Q: How does an antibody grip a helical surface where oily side chains lie right beside charged ones? It has to cover the first kind without leaving the second short of partners. The target here is a DUF2753 domain-containing protein from Alteromonadaceae.

Target sequence: MRSSLLCPVYRKWLQLHPEQARFERQKLKLEALQLRRDGELSRARKLYTQVWEIAQSILFALRRPDSASQIYHQDLVSFVAAAMAVSDCSKAQPEFSKDVLNDTQQQLTALMPLYASEPQLLSTIHQLKEWLRHDDVMQFSTHLH

Starting antibody Fv: VH: QVQLQESGPGLVKPSETLSLTCTVSGFSVENSLLHWVRQAPGKGLEWLGVIIGNGQTSYNTPFTSRLTISVDTSKNQFSLKLSSVTAADTAVYYCARLDIVSPNHWGQGTLVTVSS VL: EIVLTQSPDFQSVTPKEKVTITCRASQSVRDKLHWYQQKPDQSPKLLIKHADELESGIPSRFSGSGSGTDFTLTINSLEAEDAATYYCQQDHIVLYTFGQGTKLEIK

In silico complex, binder last:
Amino acid sequence: MRSSLLCPVYRKWLQLHPEQARFERQKLKLEALQLRRDGELSRARKLYTQVWEIAQSILFALRRPDSASQIYHQDLVSFVAAAMAVSDCSKAQPEFSKDVLNDTQQQLTALMPLYASEPQLLSTIHQLKEWLRHDDVMQFSTHLH
Amino acid sequence: QVQLQESGPGLVKPSETLSLTCTVSGFSVENSLLHWVRQAPGKGLEWLGVIIGNGQTSYNTPFTSRLTISVDTSKNQFSLKLSSVTAADTAVYYCARLDIVSPNHWGQGTLVTVSS
Amino acid sequence: EIVLTQSPDFQSVTPKEKVTITCRASQSVRDKLHWYQQKPDQSPKLLIKHADELESGIPSRFSGSGSGTDFTLTINSLEAEDAATYYCQQDHIVLYTFGQGTKLEIK
Repeated sequence: MRSSLLCPVYRKWLQLHPEQARFERQKLKLEALQLRRDGELSRARKLYTQVWEIAQSILFALRRPDSASQIYHQDLVSFVAAAMAVSDCSKAQPEFSKDVLNDTQQQLTALMPLYASEPQLLSTIHQLKEWLRHDDVMQFSTHLH
Repeated sequence: QVQLQESGPGLVKPSETLSLTCTVSGFSVENSLLHWVRQAPGKGLEWLGVIIGNGQTSYNTPFTSRLTISVDTSKNQFSLKLSSVTAADTAVYYCARLDIVSPNHWGQGTLVTVSS
Repeated sequence: EIVLTQSPDFQSVTPKEKVTITCRASQSVRDKLHWYQQKPDQSPKLLIKHADELESGIPSRFSGSGSGTDFTLTINSLEAEDAATYYCQQDHIVLYTFGQGTKLEIK
């Protein structure tokens, strides 16, 4: 059983404060990138796993009417990019990497009813699910760099 | 060689806007966590806010209505604007990179006095 | 908001003594607690990160301990150059907070 790196109280707080959660997602991503550049892959994997858990919390936060669809597109892309970054830093732990990618697939499927009236976002979800199957990087947003 | 340097007016009149710029060399502002911290004379450190190079910000609660932090990637600079200043805003202002996994760097600080 | 309360506010100490400074958080910050040194007219300098990790270039007489809400900075054999103000700082939640500071002077 894979244990979460973030405690349940903190995960709930992130769902209630999605703007602050998006900031923390980006902060930890930048720190993980620096660790990765320094060759500290185990520490980078730990931070990317936290990024992935935060990105999940954002996706299951309450959606506001009239929010820009570009923000939700960015949130979806960030969730998958974090999963791929975990996988890239987990070559020595392939069962952990496989679990993260499979869980990401299941969570994208669970999100589809929330976007039933949003055909652009549903199309994005389908493309991201195919991307995860092929483990290829897709160019939907500049901050995937 | 990493360097951060604050610049801006040392004297600002009450009710006006305090404006400072931090010029960065040795790393790119685009992918960094960049902070403003101040210290009133004889007092402790007070965190003001942070900007990520993509433009996302987080501000200390008392400053949310008066503080704007921005980044100019073409000049490798980031800036602070604090509106409606009073004498309580007199302080040394530091720009800093406070990334705990990266080298921690501070500017030398610049004193800003708010006075009539 | 997470409040960090340091103790003592001020301490006058003899060289070669062991010095202990504490920092209490109003709620758990796990290990996201860091220690800074600031000498007069200088910028702050990071000493300890993540409660107990010594920053590169910092003398081994400095150490940190604790987790959750109660943290300690220890200077094992005080040197004259250690006269400074010390701050704890947390970044557990998006907002960053500093403690009020502890000033150390040499007798």

A: At the start, the heavy chain (HC) covers target Phe23, Leu30 and Leu35. The light chain (LC) meets target Trp13 and makes a salt bridge to target Lys27 through LC Asp91. Numbering is sequential along each chain and follows no antibody scheme. All structures and outcomes here are computed predictions, and real binding may differ.

Q: What does the first trial, HC S32N, do?

A: Predicted binding is unchanged. Serine and asparagine at this CDR-H1 position both just graze target Leu30. The parent sequence, meaning the best design so far, stays as it is.

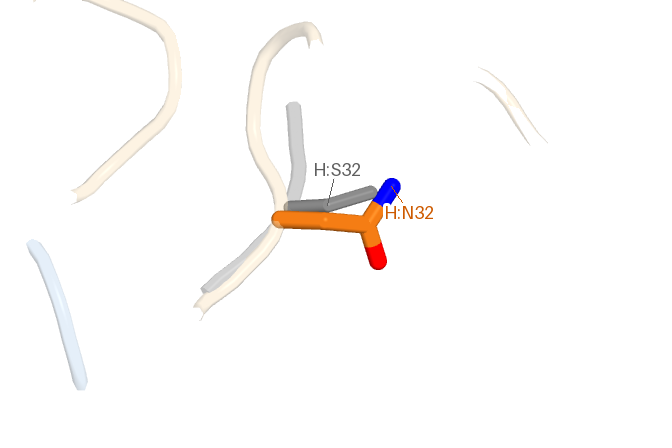
HC S32N, with no target residue near enough to draw; close-ups show old side chains in gray, new ones in orange and target residues in blue. In every panel, a dashed line is a polar contact in that particular model; the text goes by what most predictions agree on, which may be fewer bonds.

Q: And HC N54L / LC R30S?

A: The pair is predicted to impair binding and is dropped. In the parent sequence, HC Asn54 lightly touches target Gln26, and LC Arg30 skims target Leu5 and Gln50. The variant cannot be placed reliably, and such faint contacts do not explain the loss.

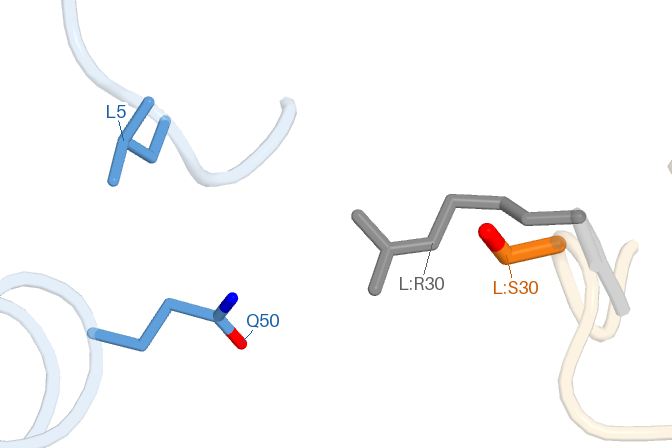
LC R30S beside target Leu5 and Gln50.

Q: What about HC I52E/V101D?

A: This variant is far less likely to bind, by the model, and is set aside. HC Ile52 in CDR-H2 rests on target Phe23 and Gln26, and HC Val101 in CDR-H3 on target Glu31 and Leu35. No dependable complex emerges with the acids. Burying charge on nonpolar surface, or near target Glu31, is plausibly costly, though either change could be responsible.

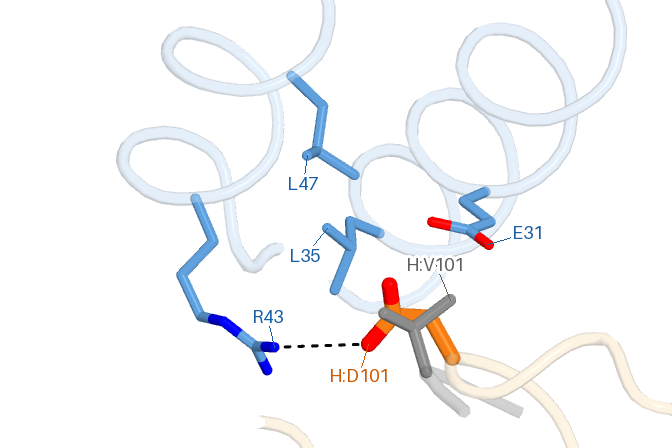
HC V101D with target Glu31, Leu35, Arg43 and Leu47.

Q: How does LC H92D fare?

A: It is expected to enhance affinity and enters the parent sequence. LC His92 in CDR-L3 has no steady partner, while the aspartate brushes target Tyr10 and Glu24. Elsewhere, HC Gln56 settles against target Phe23, and LC Arg30 gains a hydrogen bond to target Gln50, so the benefit may be indirect.

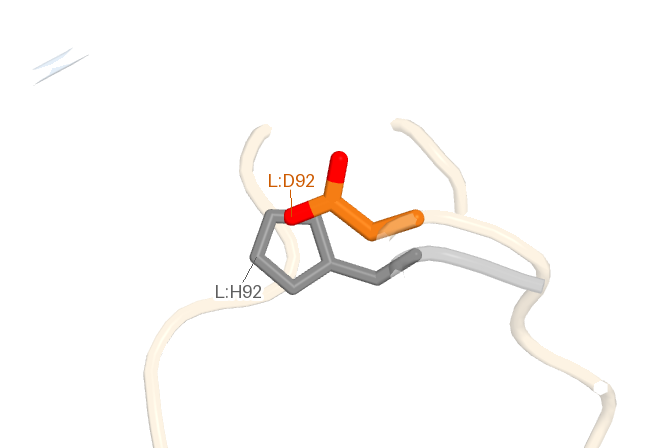
LC H92D, with no target residue close enough to show.

Q: What happens with HC I52F/I100S?

A: Predicted binding is greatly reduced, so neither change is kept. HC Ile52 lies against target Phe23 and Gln26, whereas HC Ile100 has no lasting contact. The variant's placement is uncertain. A rigid ring may fit poorly at HC position 52, but this trial cannot separate the changes.

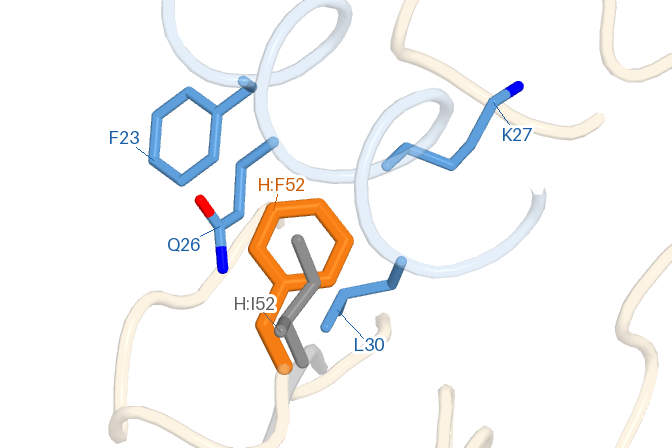
HC I52F among target Phe23, Gln26, Lys27 and Leu30.

Q: And HC I100S alone?

A: Predicted binding is unchanged, and the parent sequence stands. The serine forms a hydrogen bond to target Glu31, and HC Ile52 now also reaches target Lys27, without evident benefit. This points to the phenylalanine as the likely problem in the previous trial.

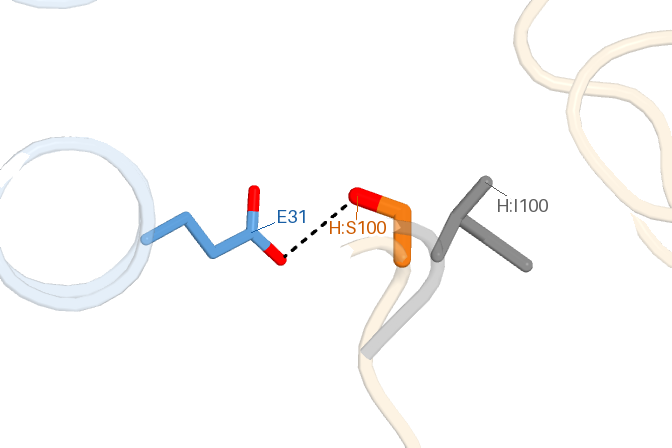
HC I100S next to target Glu31.

Q: What comes of HC L33I/S58D with LC R30E/D31E?

A: The set is expected to reduce affinity sharply and is discarded. In the parent sequence, HC Leu33 leans on target Lys27, HC Ser58 meets target Phe23, and LC Arg30 hydrogen-bonds to target Gln50; LC Asp31 has no stable partner. With several contacts altered and no reliable complex, the cause stays open.

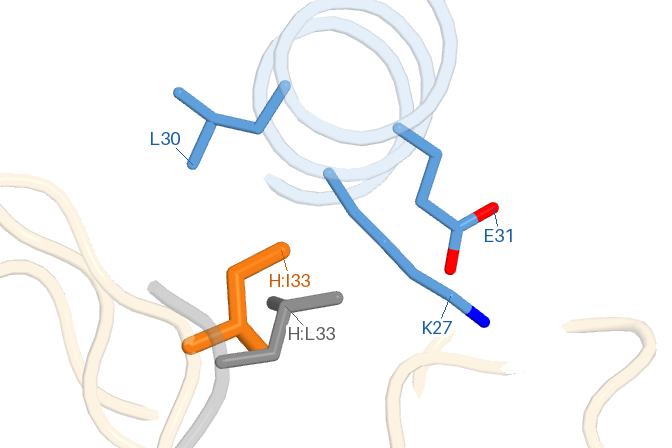
HC L33I, overlaid on the earlier design's pose, with target Lys27, Leu30 and Glu31.

Q: What about HC D99S/I100S?

A: Predicted binding is improved, and both changes are carried forward. HC Asp99 holds a negative charge near target Glu31, which the neutral serine merely grazes. HC Ser100 again supplies the hydrogen bond to that glutamate that isoleucine cannot. Since HC I100S alone makes no difference, relief of repulsion probably drives the gain, perhaps helped by that bond.

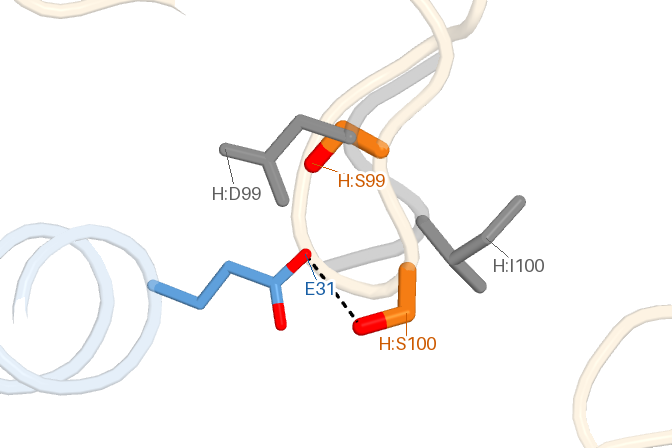
HC D99S/I100S beside target Glu31.

Q: What does LC D92K do?

A: It is predicted to impair binding severely and is rejected. LC Asp92 by now has a backbone hydrogen bond to target Tyr10, while lysine finds no steady contact. LC Val94 also trades target Trp13 for Phe23. A long, positive side chain may unsettle the way this loop sits.

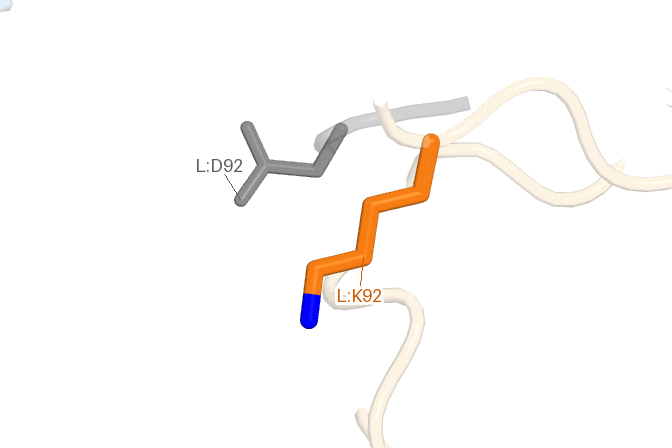
LC D92K, with no target residue within drawing range.

Q: And HC S32A?

A: The variant is about as likely to bind, by the model, and is not adopted. Neither serine nor alanine holds a contact with the target, so the hydroxyl appears dispensable.

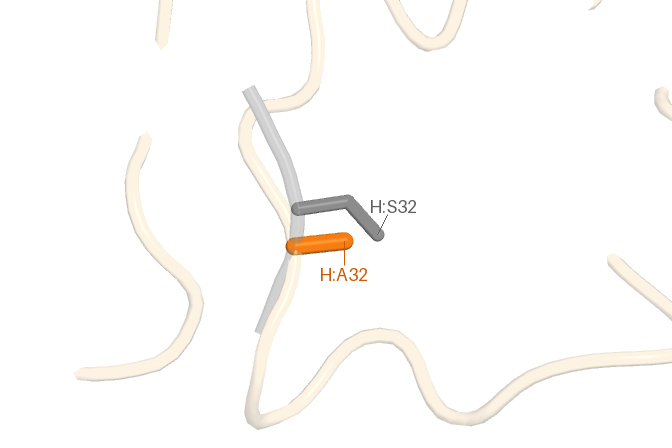
HC S32A, with no target residue near enough to appear.

Q: How does HC I52F / LC D92H compare?

A: Predicted binding is reduced, and the parent sequence is retained. HC Phe52 keeps isoleucine's contacts with target Phe23, Gln26 and Lys27 and adds Leu30. LC His92 rests on target Tyr10 in place of the backbone hydrogen bond, and LC Val94 shifts from target Trp13 to Phe23. Touching more residues need not mean a better fit, though either change may carry the cost.

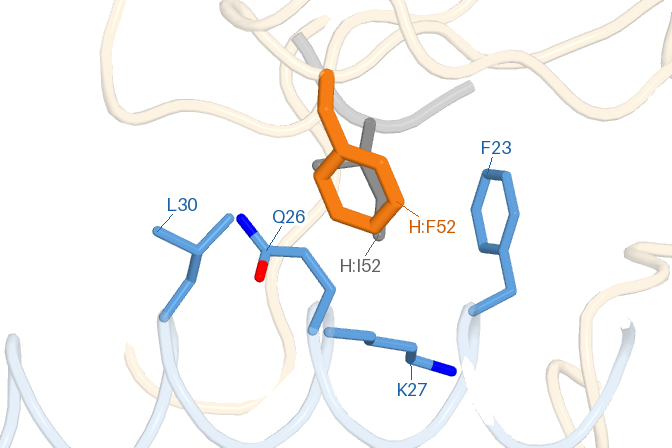
HC I52F facing target Phe23, Gln26, Lys27 and Leu30.

Q: What about HC V50I?

A: Expected affinity stays level, so valine remains. Both side chains lie against target Phe23. HC Asn31 gains contact with target Leu30 and HC Ser100 adds a backbone hydrogen bond to target Glu31, but HC Val101 loses target Gln34. These shifts may cancel out.

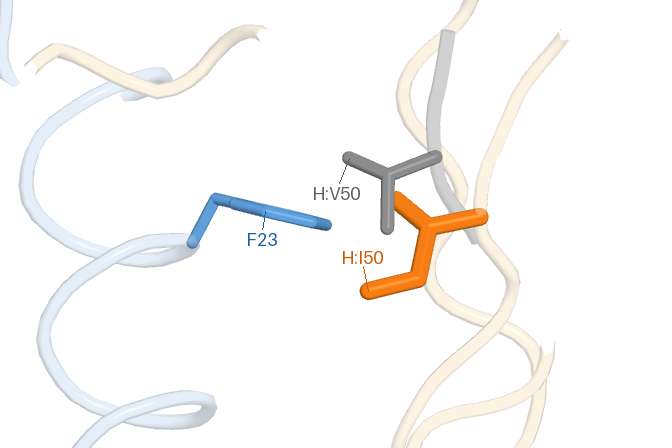
HC V50I against target Phe23.

Q: And HC S102G?

A: Predicted binding is unchanged, and the change is left out. This CDR-H3 serine only skims target Gln34, and losing that touch with glycine seems to cost little.

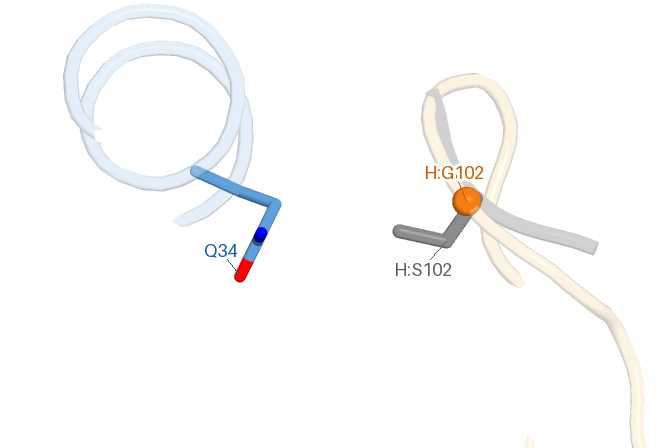
HC S102G near target Gln34.

Q: What follows from HC L33W/N54A/S58M with LC K32T?

A: By the model, this variant is much less likely to bind, and it goes no further. HC Leu33 sits against target Lys27 and Glu31, and HC Ser58 against target Phe23. HC Asn54 and LC Lys32 just reach target Gln26 and Leu28, respectively. Tryptophan and methionine could crowd the interface, but no trustworthy structure is available to confirm it.

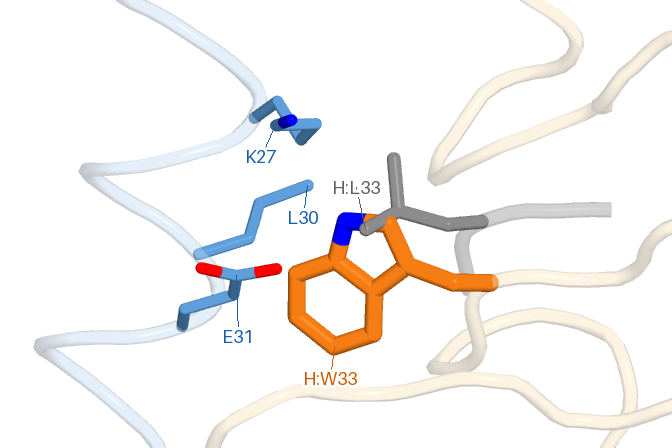
HC L33W with target Lys27, Leu30 and Glu31.

Q: What is the effect of HC S100R?

A: It is expected to leave affinity about the same, so serine stays. Arginine replaces the hydrogen bond to target Glu31 with a salt bridge and side-chain packing, but it also approaches the positive target Lys27. Repulsion may offset the attraction.

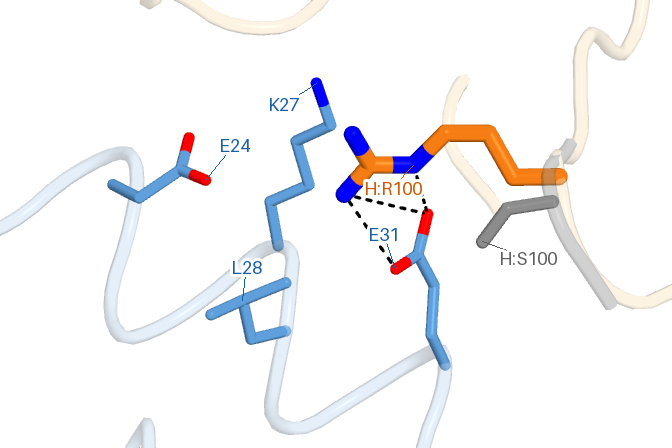
HC S100R with target Glu24, Lys27, Leu28 and Glu31.

Q: And HC S32A/I52L with LC D92H/L95P?

A: Together they are predicted to improve binding, and all four enter the parent sequence. HC Leu52 keeps target Phe23 and Gln26 while exchanging Lys27 for Leu30. LC His92 lies on target Tyr10 instead of hydrogen-bonding to it, and LC Arg30 joins it there. HC Asn31 meets target Leu30 and HC Ser100 gains a backbone hydrogen bond to target Glu31, while LC Val94 loses packing against target Trp13 and Gln20.

HC position 32 and LC position 95 have no steady target contact before or after. Leucine may fit the helix better, and proline may stiffen CDR-L3, but no single change can take the credit.

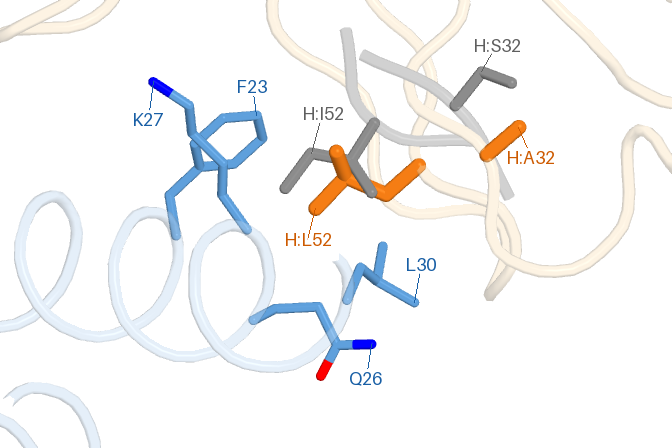
HC S32A/I52L with target Phe23, Gln26, Lys27 and Leu30.

Q: What about HC N31Y / LC R30E?

A: Predicted binding is strongly reduced, and the pair is dropped. HC Asn31 rests on target Leu30 and LC Arg30 on target Tyr10, whereas the variant has no well-defined position. Added bulk, charge reversal or both may be to blame.

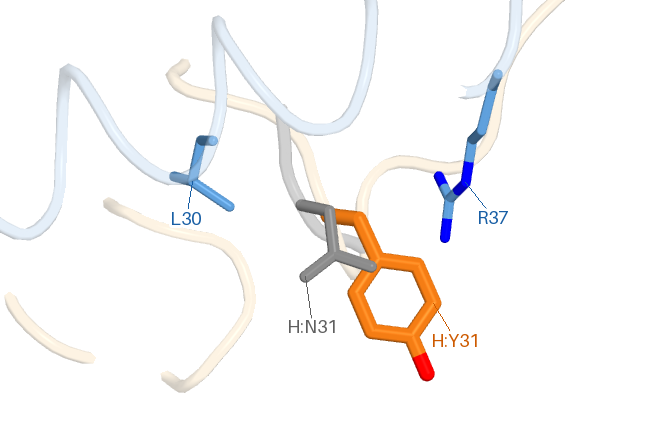
HC N31Y, overlaid on the earlier design's pose, with target Leu30 and Arg37.

Q: Which design ranks highest overall?

A: The one carrying HC S32A/I52L/D99S/I100S and LC L95P, with LC position 92 back at histidine. It is far more likely to bind than the start, by the model, although confidence in its interface is moderate.

Its sequence: VH: QVQLQESGPGLVKPSETLSLTCTVSGFSVENALLHWVRQAPGKGLEWLGVILGNGQTSYNTPFTSRLTISVDTSKNQFSLKLSSVTAADTAVYYCARLSSVSPNHWGQGTLVTVSS VL: EIVLTQSPDFQSVTPKEKVTITCRASQSVRDKLHWYQQKPDQSPKLLIKHADELESGIPSRFSGSGSGTDFTLTINSLEAEDAATYYCQQDHIVPYTFGQGTKLEIK

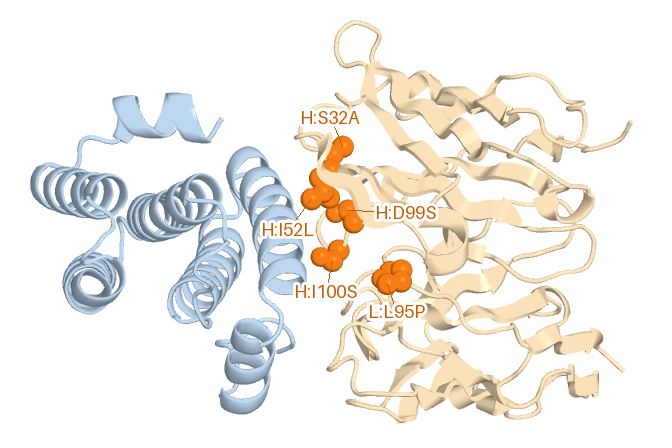
The whole final complex, with the target pale blue, the binder pale orange and side chains that differ from the start as orange spheres.

Q: So what does this target want from a binder?

A: The predictions favor medium-sized aliphatic side chains along the helical face: HC Val50 and Leu52 on target Phe23, HC Leu33 across target Lys27 and Glu31, HC Val101 on target Leu35, and LC Ile93 on target Trp13.

For the charges, they favor LC Asp91 and Tyr96 as partners for target Lys27, though neither is varied, and small, neutral, polar residues at HC positions 99 and 100 beside target Glu31. Near target Tyr10, LC position 92 takes aspartate or histidine, depending on the accompanying changes.

They argue against an acid at HC position 99, lysine at LC position 92 and probably phenylalanine at HC position 52. Acids on the nonpolar contacts, large rings in CDR-H1 and replacement of LC Arg30 also look unfavorable, but that evidence comes only from combined changes.